# Designing a minibinder for very short patch repair endonuclease

Target, very short patch repair endonuclease: MADVHDKATRSRNMAAIRATNTKSELIIRKGLHASGFRYRLHAKELPGKPDLVLAKYRAVVFINGCFWHGHDCHLFHWPATREEFWREKIGGNVARDERNLTELRNTGWRIALIWECALKGKARRSSGEVIDTLGRWLLTDDREIQIRGVQI

Starting binder: QFRRYVIEISPKDPDDGEEIMSLEVDAPEAAAREMLAAIAEDEPDMTVRMELDPEEEFDDEDDDEDQEEILDAFPALRRTFERINREAQ

Predicted complex (target, then binder):
């Protein structure tokens, strides 16, 4: 079989998949940069691999998909099939998220959690509002913020 | 040849909500469409759609943990993904 060697080594001809919130992340990245903030992307060494790290403000930013992270909002629905699998998977993700946030808190990081419902769907806020809220929080010494969609 | 696609997964019934997940796929178009079909097989009560993701300035580092978690969640996708990569080149 001609392709056995590819199991352990990924080449540039290999398909790849990831669960990044590309459009939501881009909105936040570009808005913060335009507002004068600077950051590092996708810090793999930190718990939960935050999407942005703003070292000047001792802050990390997570941009979370509401389904994958079990957010109690209108974007979250249990799939109709494989219910036990999904309950275990999402519940495990929620538990892992809580452990990662606890570790970040214990090491002195400020945490911003931006839910995708704030940026897409019928409960979305304007991107300018989300960026302004995040930017104002960065300039405070408040430890945490969560930004979610408008109450429906 | 290789392009970035976004695959969006949404409930079929609009009263059940809006898009619940998006996946970024880096693959040739034909392979990306096979993966789209596999996700639809894994979640038949969802609508899945694909669009080209215009190139943006992103950190291009791979995250194999995210990939494995996604493939664990979508068994037909895993079979298709593995076959596509086995057949690559």
């Amino acid at each position: 079989m001609a392709d056995v060697h590819d199991k352990a080594t990924r080449s540039r001809n290999m398909a790849a998949i990831r669960a990044t919130n590309t459009k939501s992340e881009l909105i936040i990245r570009k808005g913060l940069h335009a507002s004068g903030f600077r950051y590092r992307l996708h810090a793999k060494e930190l718990p939960g691999k935050p999407d942005l790290v703003l070292a000047k403000y001792r802050a990390v930013v997570f941009i979370n998909g509401c389904f994958w992270h079990g957010h109690d909002c209108h974007l979250f629905h249990w799939p109709a099939t494989r219910e036990e699998f999904w309950r275990e998977k999402i519940g495990g993700n929620v538990a892992r998220d809580e452990r990662n946030l606890t570790e970040l808190r214990n090491t002195g990081w400020r945490i911003a959690l931006i839910w995708e419902c704030a940026l897409k769907g019928k409960a979305r806020r304007s991107s300018g509002e989300v960026i302004d809220t995040l930017g104002r929080w960065l300039l405070t010494d408040d430890r945490e913020i969560q930004i979610r969609g408008v109450q429906i | 040849q290789f392009r970035r696609y976004v695959i969006e997964i949404s409930p079929k019934d609009p009263d059940d909500g809006e898009e619940i997940m998006s996946l970024e796929v880096d693959a040739p178009e034909a392979a990306a469409r096979e993966m789209l079909a596999a996700i639809a097989e894994d979640e038949p009560d969802m609508t899945v759609r694909m669009e080209l993701d215009p190139e943006e300035e992103f950190d291009d580092e791979d995250d194999d943990e995210d990939q494995e978690e996604i493939l664990d969640a979508f068994p037909a996708l895993r079979r298709t993904f593995e076959r596509i990569n086995r057949e690559a080149q």

All structures and binding changes described here are computational predictions, not experimental observations.

## The paired strand and neighbouring helices

Q: Suppose the binder carries D26Y and D62G. Does it become a poorer binder?

A: No, it is predicted to be a better one. On binder strand 2, Tyr26 keeps the backbone hydrogen bond that Asp26 makes with target Ala16, while loop residue 62 only grazes the target before and after. Nearby, binder Asp59 gains a backbone hydrogen bond to target Arg18. The contacts do not single out either swap, and both enter the working design.

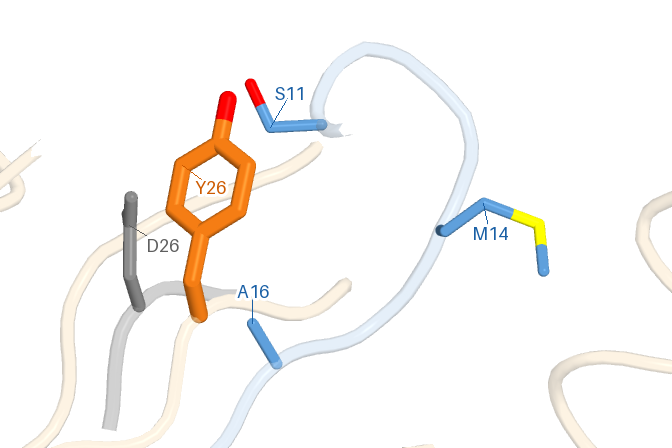
D26Y near target Ser11, Met14 and Ala16, with the old side chain gray, the new one orange and target residues blue. In every panel, a dashed line is a polar contact in that particular model; the text counts only contacts that most of the models share.

Q: What consequence do S22Q and D64W have for binding?

A: Predicted binding weakens. Binder Gln22 keeps the strand's backbone pairing with target Thr20, and Trp64 in helix 2 reaches target Ala16, Ile17 and Arg18, where Asp64 has no lasting contact. However, binder Phe58 and Asp59 let go of target Arg18, so the added bulk may displace useful interactions.

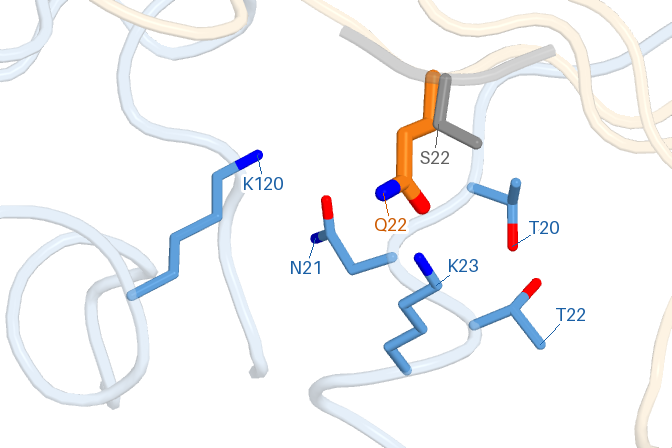
S22Q beside target Thr20, Asn21 and Thr22.

Q: Do E69F and I70M give the target a stronger partner than the working design?

A: No, a much weaker one in the model. In binder helix 2, Phe69 trades salt bridges with target Lys89 and Arg96 for packing against Trp68, Trp86 and Lys89. Binder Met70 keeps target Ile17 but leaves Arg18 and Ala19 for Trp68. The new nonpolar contacts apparently cannot replace the lost charge pairing and fit.

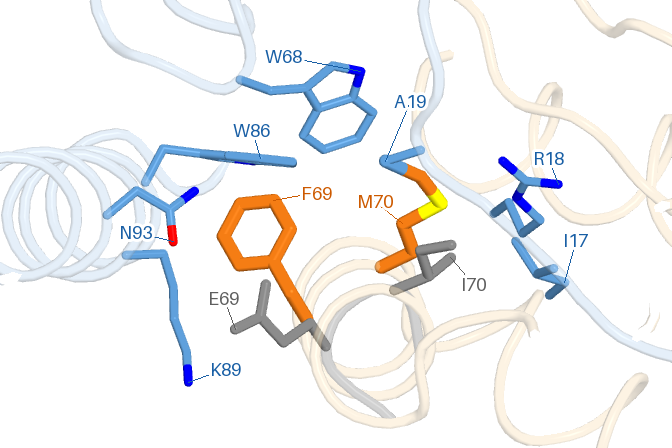
E69F and I70M among target Ile17, Trp68, Trp86 and Lys89.

Q: True or false: L77Y with F81W makes a weaker binder.

A: True, this candidate is predicted to be far weaker. Both helix 3 positions still touch target Ile17, but Trp81 lacks the contacts of Phe81 with target Ala15 and Ala16, and binder Asn85 stops packing against Ala15. Two larger side chains together may crowd this patch.

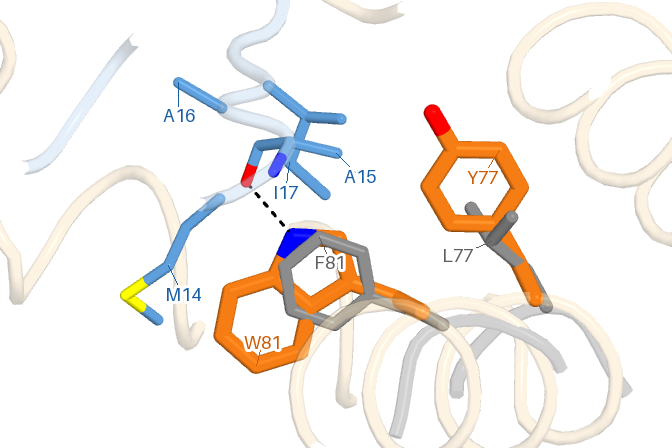
L77Y and F81W near target Ala15, Ala16 and Ile17.

## Around the target's aromatic patch

Q: Suppose I20E and S22W are present. Is the binder poorer for it?

A: Yes, much poorer by prediction. On strand 2, binder Ile20 rests against target Phe67, whereas Glu20 merely brushes the like-charged target Glu116. Binder Trp22 gives up backbone pairing with target Thr20 to lie against Lys120, which loses its salt bridge to binder Glu19. Either disruption could be responsible.

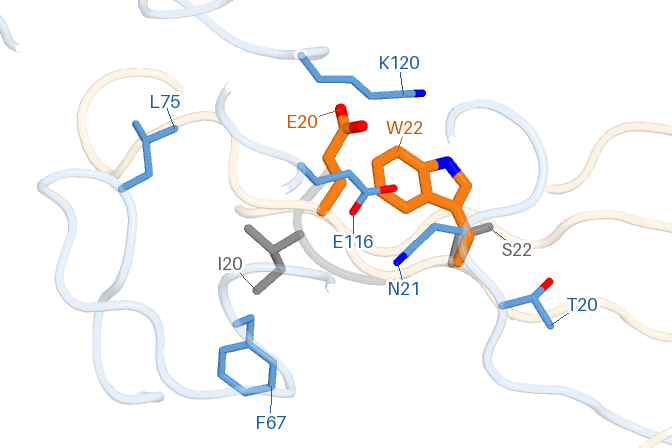
I20E and S22W with target Thr20, Phe67, Glu116 and Lys120.

Q: What do P44N and F74I do to binding?

A: Computed binding falls sharply. Binder Asn44 loses the proline's faint contact with target Thr81. In another binder loop, Ile74 fails to reach target Trp86 as Phe74 does, and binder Glu43 also releases target Arg82 and Trp86. An aromatic ring plausibly suits the broad tryptophan better than a short, branched side chain.

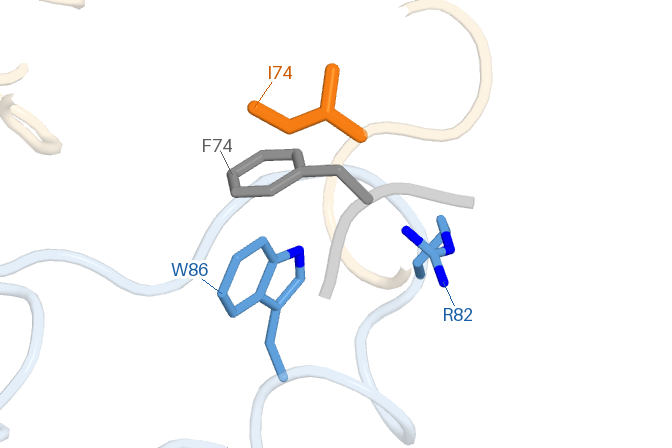
F74I near target Arg82 and Trp86.

Q: Does the candidate with I20F and F81Y make a stronger partner?

A: No, the prediction is about equal, and the working design stays. Binder Phe20 keeps target Phe67 and adds Pro79 and Trp86, while binder Tyr81 keeps target Ile17 but loses Ala15 and Ala16. A gain may offset a loss, or both swaps may simply be tolerated.

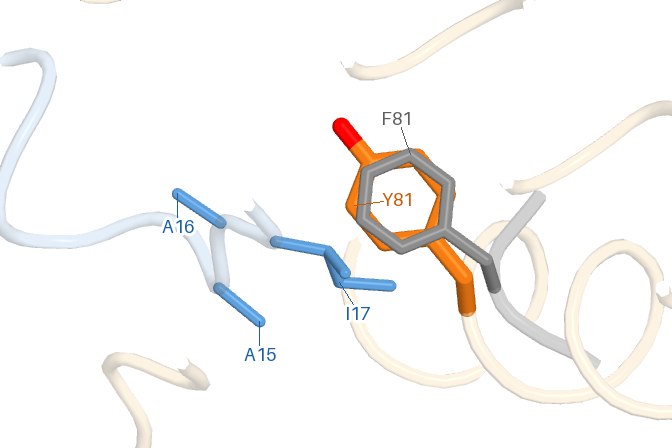
F81Y beside target Ala15, Ala16 and Ile17.

Q: True or false: E24D with F74E weakens binding.

A: True, predicted binding is far weaker, and the model cannot place this candidate reliably, so its contacts are unknown. In the working design, binder Glu24 pairs its backbone with target Arg18, and binder Phe74 leans on target Trp86. Shortening the first or putting a charge in place of the second could each be costly.

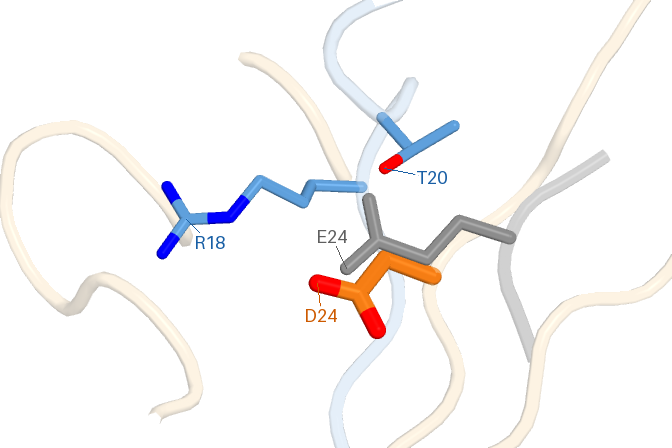
E24D with target Arg18 and Thr20.

## The binder's loops and helix ends

Q: Suppose D16T and G62D are introduced. Does the binder become poorer?

A: No, it is predicted to be about as good, and neither swap is kept. Binder Thr16 loses the loop's backbone hydrogen bond to target His77, and the restored Asp62 only skims target Lys44. This hints that Tyr26 matters more than Gly62 in the first candidate, although D16T clouds the comparison.

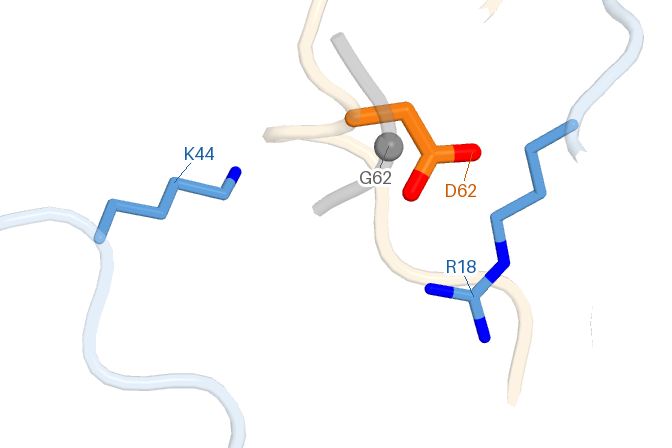
G62D near target Arg18 and Lys44.

Q: How does binding respond to Q67R and F74M?

A: It becomes much weaker in the model. In helix 2, binder Gln67 hydrogen-bonds to the backbone of target Ile17, which Arg67 hardly reaches. Binder Met74 loses the phenylalanine's packing against target Trp86. Every replacement of Phe74 so far accompanies a large drop, which suggests the ring matters, though none is tested alone.

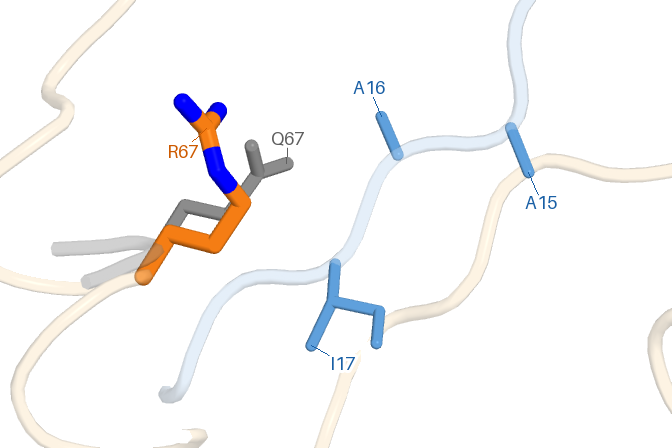
Q67R beside target Ala15, Ala16 and Ile17.

Q: Do A73D and P75I offer the target a stronger partner?

A: No, a far weaker one is predicted, with no trustworthy bound arrangement. In the working design, binder Ala73 in helix 2 nestles among target Trp68, Phe85 and Trp86, while binder Pro75 in helix 3 grazes target Arg82. Burying a carboxylate among those rings is probably costly, and removing the proline may also alter the turn between the helices.

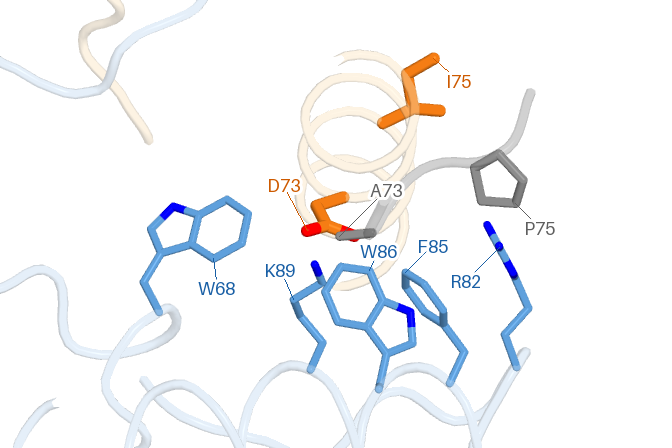
A73D and P75I with target Trp68, Arg82, Phe85 and Trp86.

Q: True or false: F2N with M46F makes a weaker binder.

A: False, it is predicted to be stronger. Near the binder's N-terminus, Phe2 lies against target Asn13 and Met14, whereas Asn2 hydrogen-bonds to the Met14 backbone. Binder loop residue 46 still contacts target Pro79, now with a ring. An amide suits exposed backbone and aromatic rings stack well on proline, so either swap may help. Both join the working design.

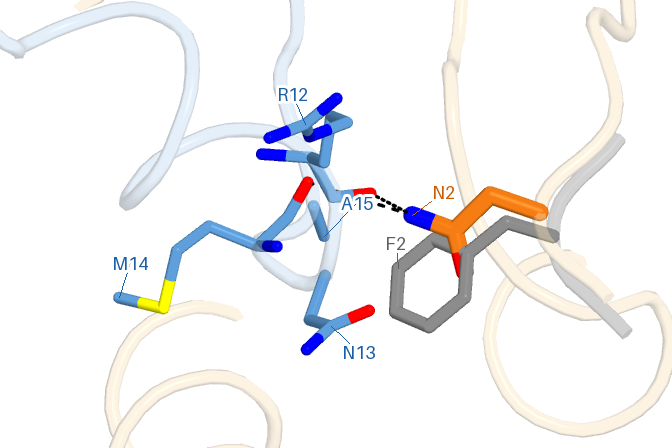
F2N near target Arg12, Asn13 and Met14.

## Along the target's strand and its flanks

Q: Suppose the binder has E24H and N85V. Is it a poorer binder?

A: Yes, a poorer one by prediction. Binder His24 preserves the backbone pairing with target Arg18 but loses the glutamate's salt bridge to it. In helix 3, binder Val85 cannot make the asparagine's hydrogen bond to the backbone of target Ala15, and scarcely meets Met14. Both swaps remove a polar match, which may explain the decline.

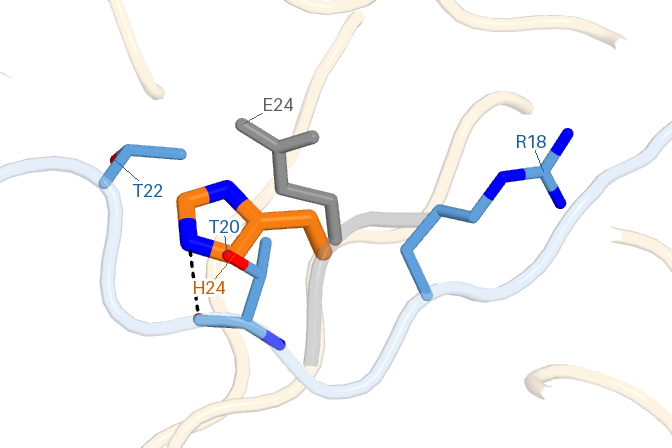
E24H with target Arg18, Thr20 and Thr22.

Q: What consequence do E61R and D63M have?

A: Essentially none for predicted binding, so the working design stays. Binder Arg61 loses a backbone hydrogen bond to target Lys44, and binder Met63 exchanges a salt bridge with target Lys49 for packing against Arg18. This acidic binder loop seems able to trade contacts at little cost.

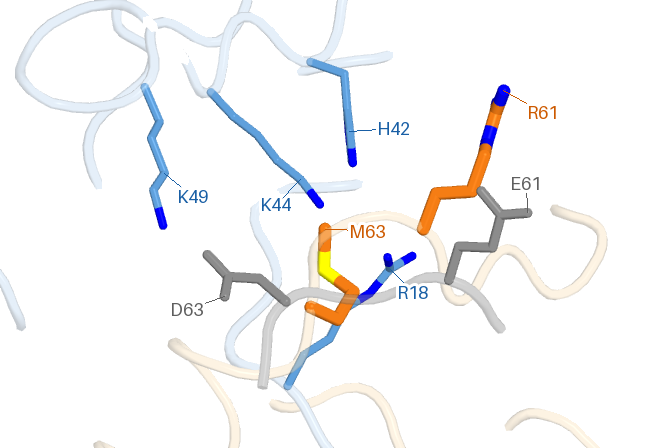
E61R and D63M near target Arg18, Lys44 and Lys49.

Q: Does the target gain a stronger partner from M21P and I70V?

A: No, the computed partner is much weaker. Binder residue 21 shifts from target Trp68 to Phe67, and neighbouring binder Ser22 loses its backbone pairing with target Thr20. Binder Val70 keeps target Ile17 and Ala19 but exchanges Arg18 for Trp68. Proline lacks a backbone NH and fits strands poorly, making it the likelier cause.

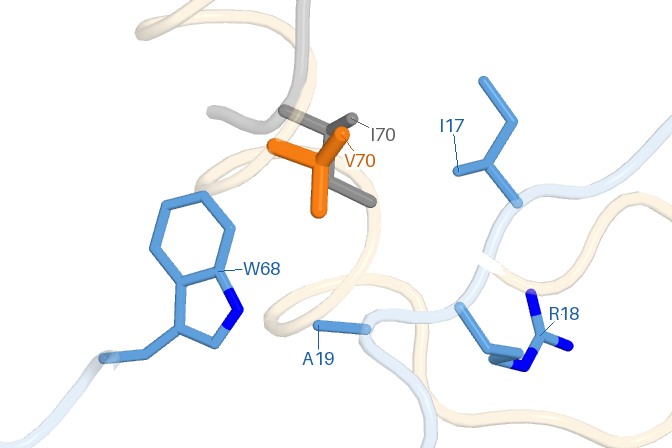
I70V among target Ile17, Arg18, Ala19 and Trp68.

Q: True or false: F58E with F81V weakens binding.

A: True, modelled binding weakens. Binder loop residue Phe58 rests on target Ala16, while Glu58 finds no stable partner. Binder Phe81 covers target Ala15, Ala16 and Ile17, but the smaller Val81 only brushes Ala15. Together the swaps probably leave this nonpolar stretch less well buried.

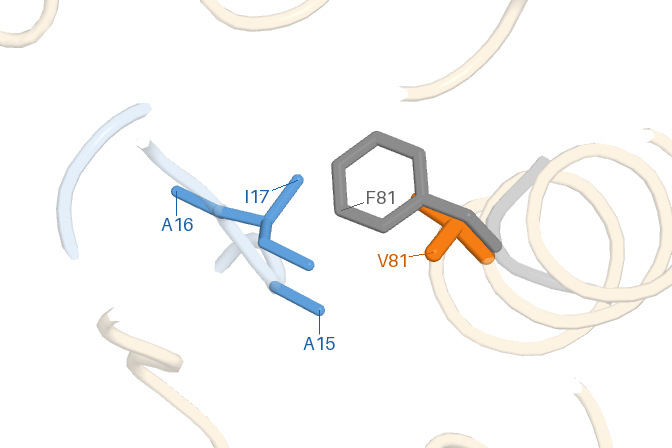
F81V beside target Ala15, Ala16 and Ile17.

Q: Suppose E43M and I70V are present. Does the binder become poorer?

A: No, it is predicted to be better, and both swaps are kept. Binder loop residue Met43 gives up the glutamate's salt bridge with target Arg82 and hydrogen bonds to Thr81 and Trp86, yet still packs against Trp86. A nonpolar side chain may be easier to bury beside that ring. Binder Val70 touches target Ile17, Arg18 and Ala19 as isoleucine does, and binder Pro11 and Asp16 gain contact with target His77. Neither swap can take sole credit, but valine's acceptability here supports blaming proline in the M21P candidate.

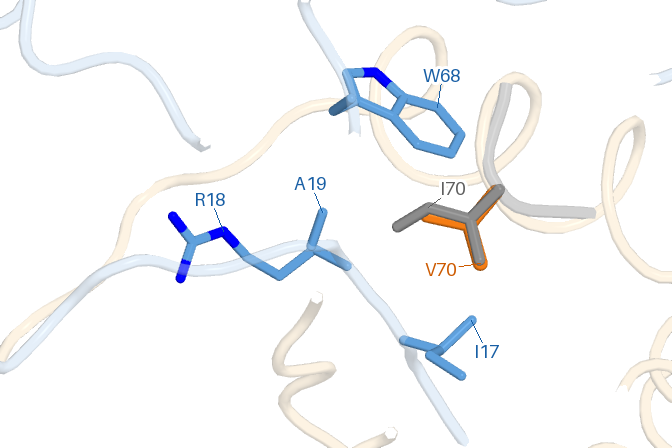
I70V with target Ile17, Arg18, Ala19 and Trp68.

## The whole interface

The best design carries F2N, D26Y, E43M, M46F, D62G and I70V, and is predicted to bind far better than the starting binder, with a confidently modelled interface.

Final binder: QNRRYVIEISPKDPDDGEEIMSLEVYAPEAAAREMLAAIAEDMPDFTVRMELDPEEEFDDEGDDEDQEEVLDAFPALRRTFERINREAQ

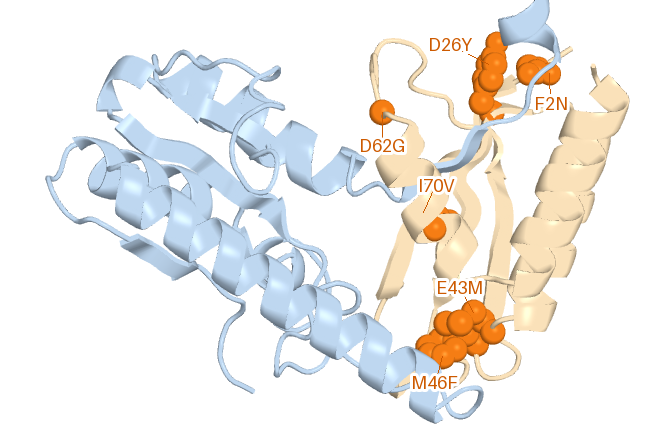
The final complex, with the target pale blue, the binder pale orange and side chains that differ from the start as orange spheres.

Because the swaps come in pairs, preferences at single positions are inferences. The predictions favor an intact binder strand in which residues 22, 24 and 26 pair with the backbone of target Thr20, Arg18 and Ala16. Around target Ile17 they favor nonpolar cover from binder Val70 or Ile70, Leu77 and Phe81, with tyrosine apparently tolerated at 81. Amides at binder positions 2, 67 and 85 suit the target's exposed backbone.

At the target's aromatic patch, the predictions favor a binder with isoleucine or phenylalanine at 20, methionine at 21 and 43, a small Ala73, and Phe46 against target Pro79. They also favor keeping binder Phe74, although its contact with target Trp86 is not evident in the final model. Acidic side chains fit where they meet positive charge: binder Glu24 with target Arg18, and binder Glu69 with target Lys89 and Arg96.

The binder loop at 61 to 63 appears forgiving. Elsewhere in the binder, the predictions argue against acidic residues at 20, 73 or 74, proline at 21, a bulky residue at 22, shrinking 81, or enlarging 77 and 81 together.